Scientist: The target is a Chryseolinea protein containing a signal transduction histidine kinase dimerisation/phosphoacceptor domain: MLNTSQNEDYQKALNHLAFSISHRFRKPIATMLGLLELIRLDLLKEHEHAQAILDLRICLDELDRYTRELGCLIHREQIKVTGCGGSID

The starting design is a 65-residue minibinder: NELKRLIKAIKNDMKDVQVYLQEIIDQLEEIKEELKKSEGKEEEAEEIEELARRLEEREKFLQNL

Backbone model:
Amino acid sequence: MLNTSQNEDYQKALNHLAFSISHRFRKPIATMLGLLELIRLDLLKEHEHAQAILDLRICLDELDRYTRELGCLIHREQIKVTGCGGSID
Amino acid sequence: NELKRLIKAIKNDMKDVQVYLQEIIDQLEEIKEELKKSEGKEEEAEEIEELARRLEEREKFLQNL
């Protein structure tokens, strides 16, 4: 049925969009975990600790940006639904 | 309805992210305490503490989406 096929395509597109949004968090998280592991194992020299902390800060700045962008996206979409046609059921 | 499905999908994918964020916060606290025990590392401990606090704020923000 066309409605069933369209619904499957639509759900697939939603899942791809959701994955794209959440996926951007994975790299800075993985980098932070790796940096923390190196610090915990005492594998870095003292001057390399300063660089690791700087890299941790850079990762957190990326997470800050991504979380703000996600919050803005959700808020903006909620305004669209409320203002344009919130009587779906 | 479309937005609710999108938010649900994002929250489902973000479950692992939130677990990892808490893990990172916990490890930052542990490293901070170890740095406080070492002489001459207080400035690094303060930087780690700041990073942990910022990350906690982001984690709380994500929980309240």
């Amino acid at each position: 049925m066309l409605n069933t096929s369209q619904n499957e395509d639509y759900q697939k597109a939603l899942n791809h969009l959701a994955f794209s949004i959440s996926h951007r968090f994975r790299k800075p998280i993985a980098t932070m975990l790796g940096l923390l592991e190196l610090i915990r194992l005492d594998l870095l020299k003292e001057h390399e600790h300063a660089q690791a902390i700087l890299d941790l800060r850079i990762c957190l700045d990326e997470l800050d940006r991504y979380t703000r962008e996600l919050g803005c996206l959700i808020h903006r979409e909620q305004i669209k639904v409320t203002g344009c046609g919130g009587s779906i059921d | 309805n479309e937005l609710k499905r999108l938010i649900k999908a994002i929250k489902n994918d973000m479950k692992d992210v939130q677990v990892y964020l808490q893990e990172i916060i916990d490890q930052l606290e542990e490293i901070k305490e170890e740095l406080k025990k070492s002489e001459g590392k207080e400035e690094e401990a303060e930087e780690i503490e700041e990073l942990a606090r910022r990350l906690e704020e982001r984690e709380k923000f994500l929980q309240n989406l």

Where does it sit?

Colleague: Its two helices lie along a helical, largely hydrophobic target surface that includes I21, F25, I29, L33, L36, L60 and L70, with charged R40, R57, D61 and D64 alongside. Every structure and outcome here is computed, and none rests on a binding measurement.

Scientist: What does E23Y+L62A do to the binder?

Colleague: E23 only grazes the target's L33, and L62 its T67 and L70. The design ranks far lower than the start. Y23 packs on L33, but A62 has no steady contact. Losing the leucine's bulk may cost more than the ring adds, though the effects aren't separated.

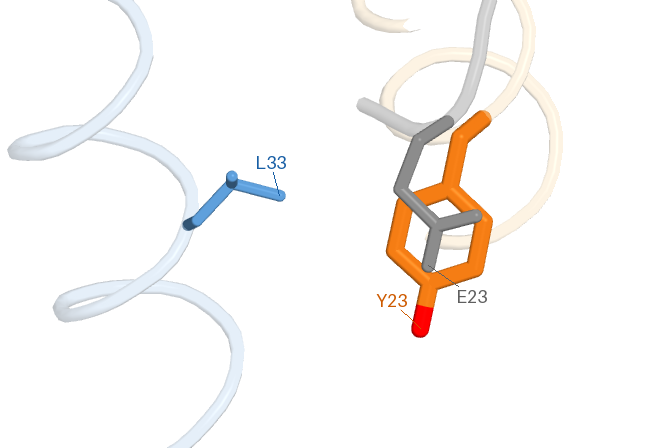
E23Y beside the target's L33, with the old side chain gray, the new one orange and target residues blue. Throughout, dashed lines are the polar contacts of just the one model drawn; a bond that most other predictions lack is treated as absent in the text.

Scientist: And K41H+R54K?

Colleague: K41 forms a salt bridge with the target's E46. R54 bridges to its D61 and D64 and rests on L60, near the like-charged R57. The ranking hardly moves, so the start stays. Those bridges vanish while K54 keeps L60, suggesting they are dispensable, although a new hydrogen bond from the binder's E44 to the target's H49 may compensate.

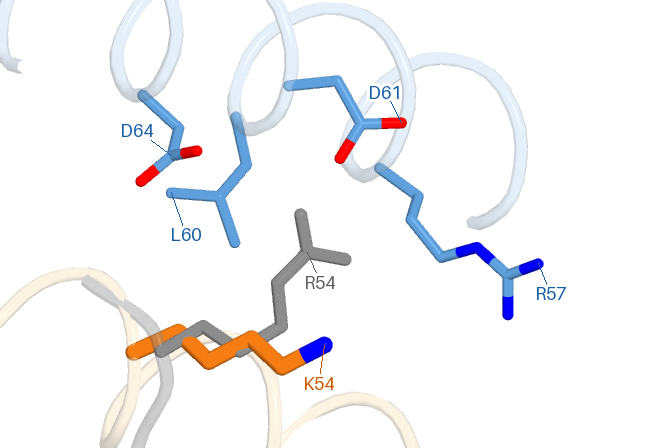
R54K with the target's R57, L60, D61 and D64.

Scientist: What about I31M+L65V?

Colleague: I31 sits against the target's L36, I39 and R40, and L65 against its L70. This ranks far lower. V65 touches L70 and I74, but M31 keeps only I39. Flexible methionine may fill that patch less well than branched isoleucine.

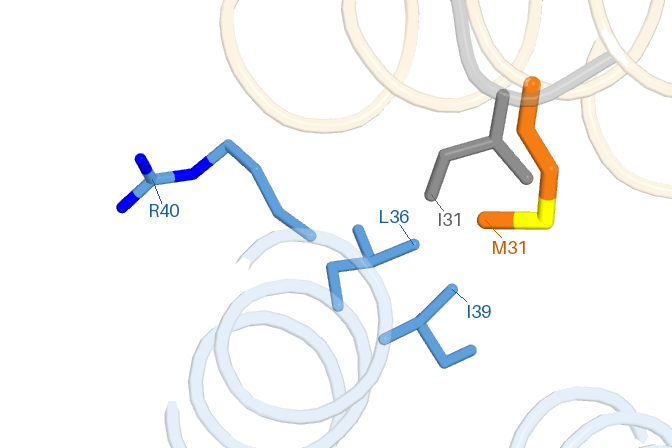
I31M with the target's L36, I39 and R40.

Scientist: How does Y20F+L65R fare?

Colleague: Y20 lies on the target's I29 and L33, and L65 on its L70. It ranks far below the start. F20 loses L33, and R65 leaves L70 and merely brushes I74. Either loss of hydrophobic packing could be responsible.

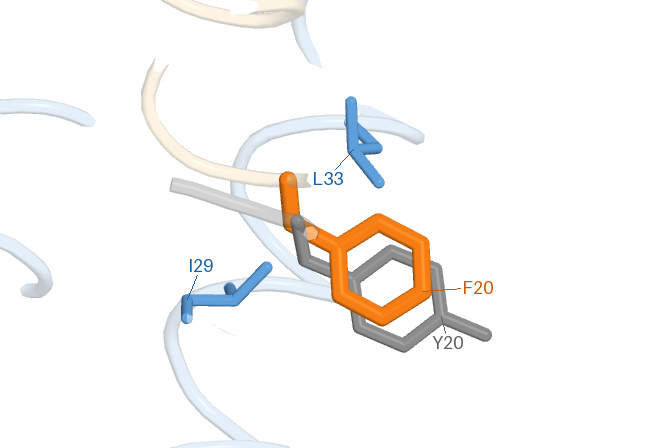
Y20F with the target's I29 and L33.

Scientist: What happens with D13A?

Colleague: D13 makes glancing contact with the target's A18, F19, S22 and R26. The design ranks higher and becomes the best design so far. A13 packs on A18, while the binder's R5 shifts to hydrogen-bond with the target's N7 and Q11. Alanine favors helices and probably spares the cost of partly burying an acid.

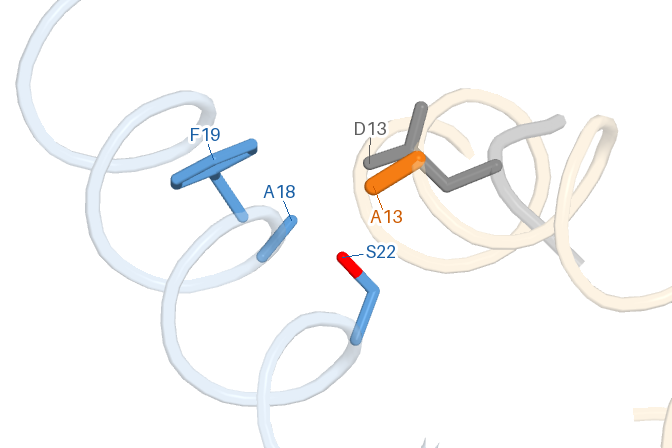
D13A with the target's A18, F19 and S22.

Scientist: With A13 kept, what of V17N+E34R?

Colleague: V17 contacts the target's F25 and I29, and E34 scarcely reaches its L43. The pair ranks higher, and both edits carry forward. N17 keeps I29 and hydrogen-bonds to the target's backbone at S22. R34 does so at I39 and R40, and packs on R40. These polar groups may help anchor the helix, but neither edit is tested alone.

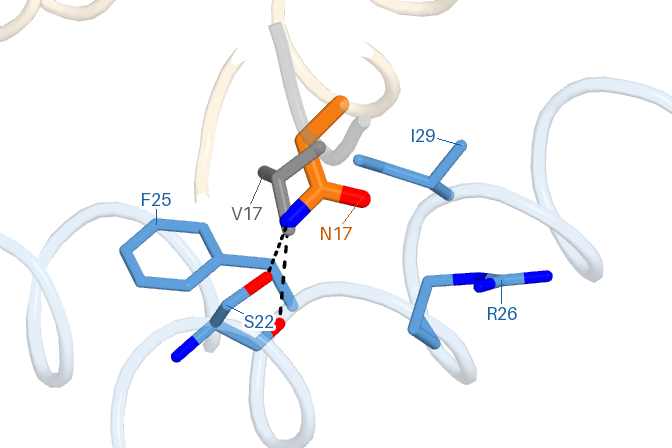
V17N with the target's S22, F25, R26 and I29.

Scientist: And E2S+L3P+R5S+Y20K?

Colleague: On the target, E2 touches Y10, L3 touches Q78, R5 meets N7, Y10 and Q11, and Y20 covers I29 and L33. It ranks level with the best design so far and isn't kept. Both serines barely make contact, P3 reaches Q78 and V81, and K20 retains I29 and L33. Lysine's long carbon chain can apparently stand in for the ring.

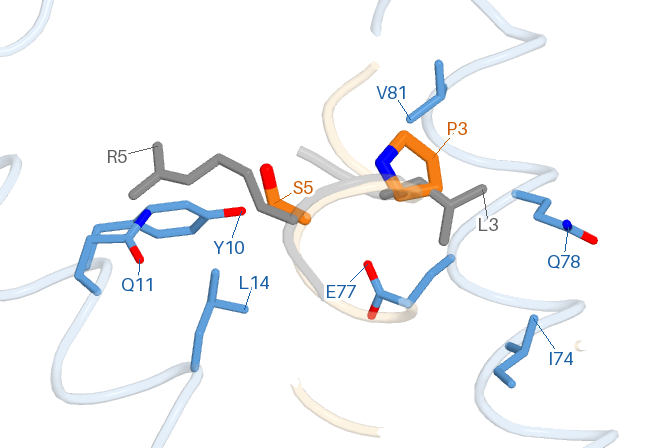
L3P and R5S with the target's Y10, Q11, L14, I74, E77, Q78 and V81.

Scientist: What about L3F+E23I+E44N+I48E?

Colleague: L3 rests on the target's Q78, and E23 skims its L33. E44 bonds to its H49 and packs on I53, which I48 grazes. The result ranks far lower, and the prediction cannot place the binder reliably. A charge at position 48 might disturb packing, but no single edit can be blamed.

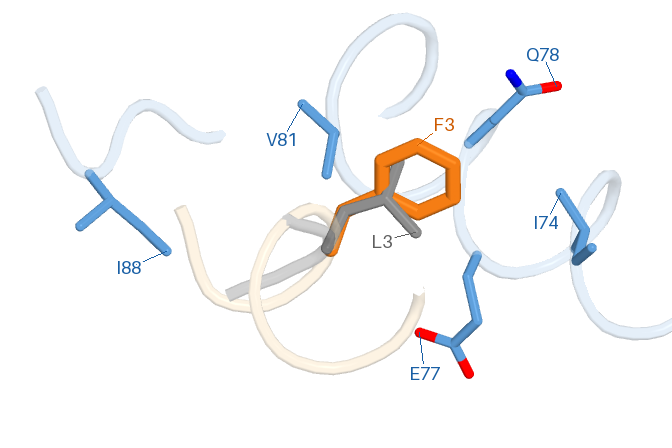
L3F with the target's I74, E77, Q78, V81 and I88.

Scientist: How does K4L+M14I do?

Colleague: K4 has no lasting contact, while M14 lies against the target's S22 and F25. This design ranks much lower. L4 stays clear of the target and I14 keeps both partners, though the binder's R5 and L65 lose the target's Q11 and L70, respectively. The contacts don't readily explain so large a drop.

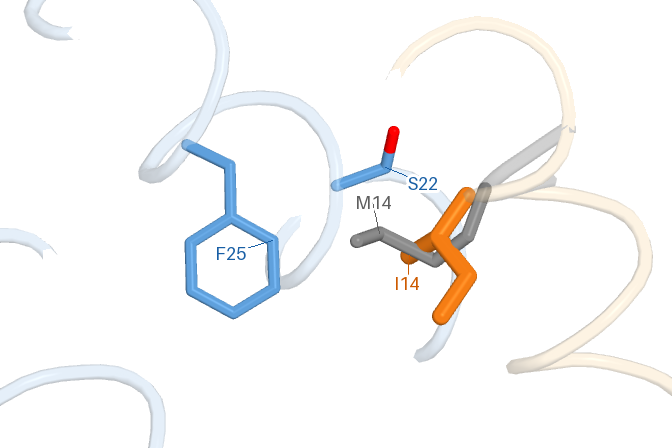
M14I with the target's S22 and F25.

Scientist: And R5Q alone?

Colleague: R5 hydrogen-bonds to the target's N7 and Q11 and leans on its Y10. The rank is essentially unchanged, so R5 stays. Q5 keeps only the Q11 bond, which suggests the rest adds little.

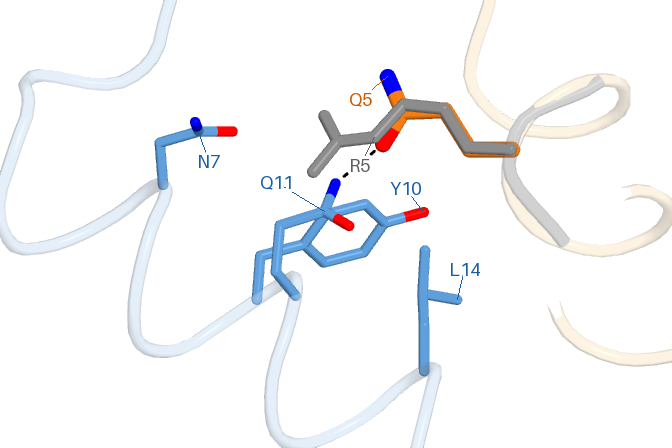
R5Q with the target's N7, Y10, Q11 and L14.

Scientist: What does A13V+K41M give?

Colleague: A13 sits on the target's A18, and K41 pairs with its E46. The design ranks far lower, with no trustworthy bound arrangement. Since the K41 bridge was lost earlier without apparent harm, valine crowding a tight spot is the likelier cause, though not an isolated one.

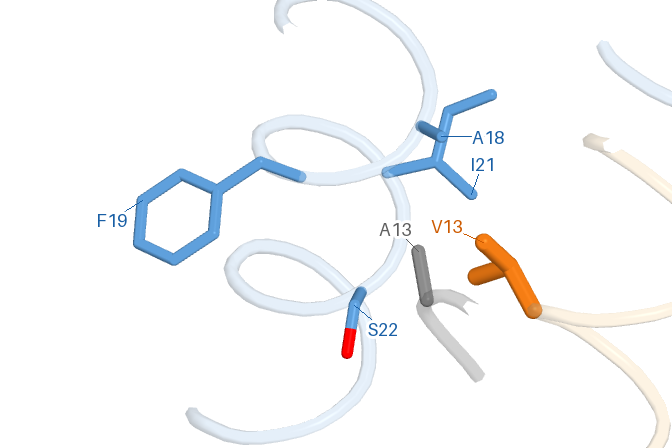
A13V with the target's A18, F19, I21 and S22.

Scientist: What of A9R+I10V+Y20I+L65Q?

Colleague: A9 brushes the target's L14, N15 and A18. I10 nestles among its A18, I21 and L70, Y20 covers I29 and L33, and L65 meets L70 and I74. Together the edits rank far lower, and the binder's placement is uncertain. Trimming or replacing several hydrophobic side chains plausibly undermines the fit.

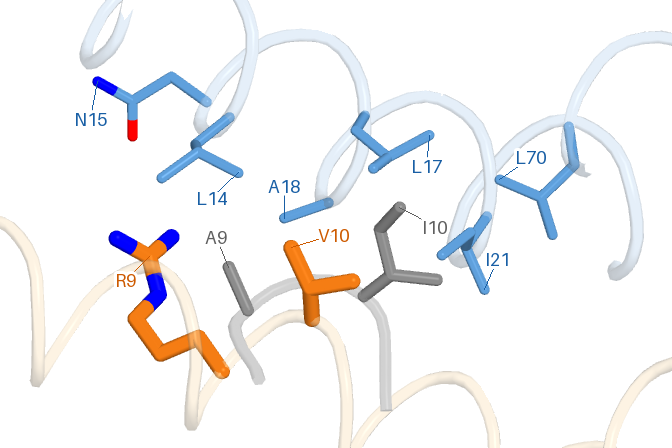
I10V and A9R with the target's L14, N15, L17, A18, I21 and L70.

Scientist: And E2R+E44F+L51F+R54E?

Colleague: On the target, E2 touches Y10, E44 meets H49 and I53, L51 packs on L56, R57 and L60, and R54 contacts L60, D61 and D64. The design ranks about the same and isn't adopted. R2 and F51 keep their partners, F44 adds I39, and E54 pairs with R57 instead. With both charges nearby on the target, position 54 seems able to take either sign.

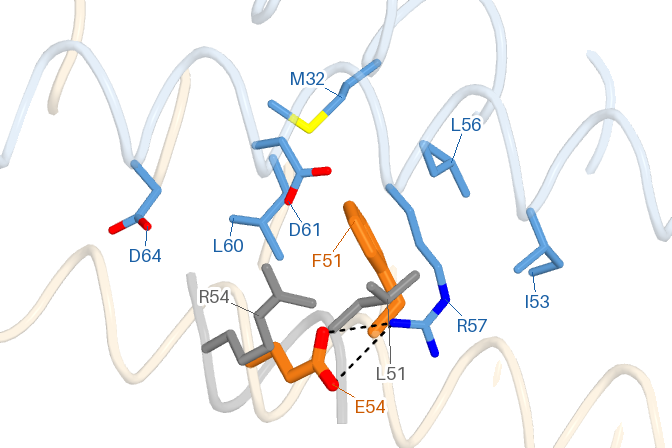
L51F and R54E with the target's M32, I53, L56, R57, L60, D61 and D64.

Scientist: What about E2S+Q27L+L55V+R58K?

Colleague: E2 lies on the target's Y10, Q27 on its L36 and L55 on its L60. R58 packs on its T67 and bridges to D64. This ranks higher, making it the best design so far. All those contacts persist, while L27 adds R40 and K58 adds L63. Broader nonpolar packing may be the gain, but the credit belongs to the whole set.

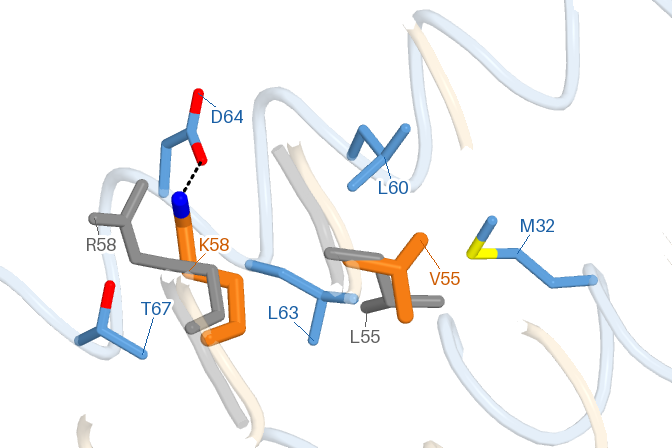
R58K and L55V with the target's M32, L60, L63, D64 and T67.

Scientist: How does I10E+E47D+R54K+K58R compare?

Colleague: I10 contacts the target's A18, I21 and L70, and E47 its I53 and R57. R54 meets its L60, D61 and D64, and K58 its L63, D64 and T67. The design ranks far lower. E10 loses I21, D47 keeps only the R57 salt bridge, K54 loses its bridges and R58 drops L63. K54 and R58 were each tolerated before, so an acid among hydrophobic residues at position 10 is the leading suspect.

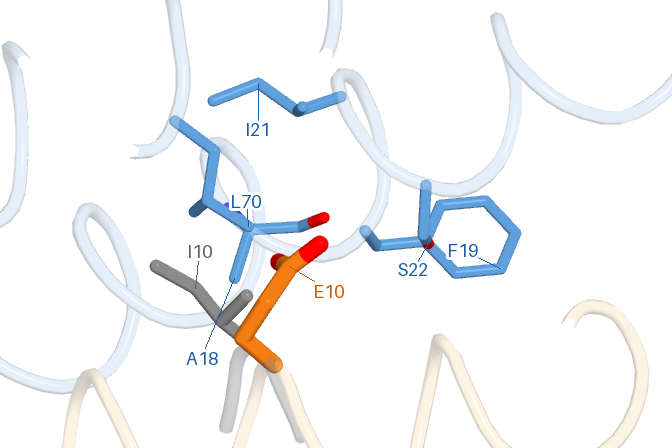
I10E with the target's A18, F19, I21, S22 and L70.

Scientist: And R5F?

Colleague: R5 still engages the target's N7, Y10 and Q11. The ranking holds steady, and the edit isn't kept. F5 only skims Y10, Q11 and L14, so the hydrogen bonds here appear optional.

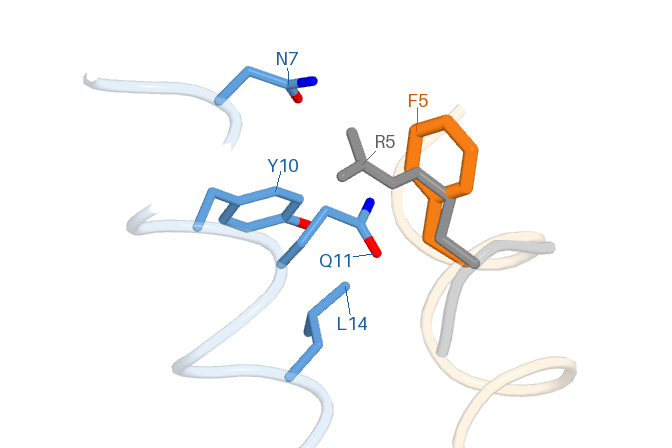
R5F with the target's N7, Y10, Q11 and L14.

Scientist: Which design is best overall?

Colleague: The one carrying E2S+D13A+V17N+Q27L+E34R+L55V+R58K. It ranks far higher than the start, with a confidently predicted interface: NSLKRLIKAIKNAMKDNQVYLQEIIDLLEEIKERLKKSEGKEEEAEEIEELARRVEEKEKFLQNL

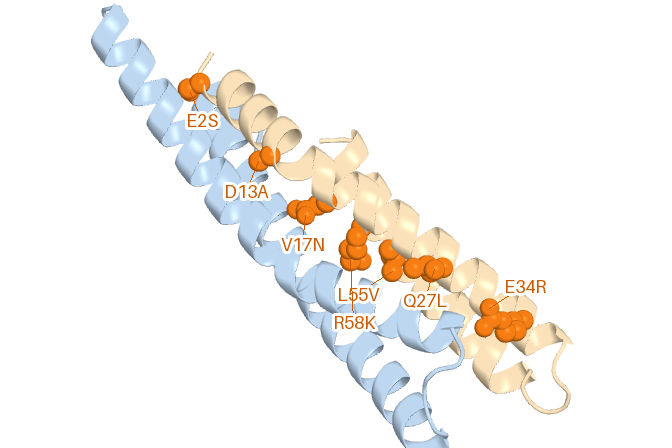
The final complex, with the target pale blue, the binder pale orange and side chains that differ from the start as orange spheres.

Scientist: So what does this target want from a binder?

Colleague: The predictions favor a long hydrophobic stripe. The binder's I10 and M14 cover the target's I21, F25 and L70. Its I24, L27, L28 and I31 line the patch from I29 to I39, L51 and V55 cover L60, and F61 and L65 meet L70. Position 20 seems to need a side chain long enough to span the target's I29 and L33.

The clearest single gain is alanine at position 13, facing the target's A18. The favored design also has N17 and R34 bonding to the target's backbone and K58 pairing with its D64. Positions 2, 5 and 54 look tolerant.

The predictions argue against an acid at 10 or 13, valine at 13, and replacing I10, M14, I31, L62 or L65. Most of those warnings come from combined edits, so the individual causes remain uncertain.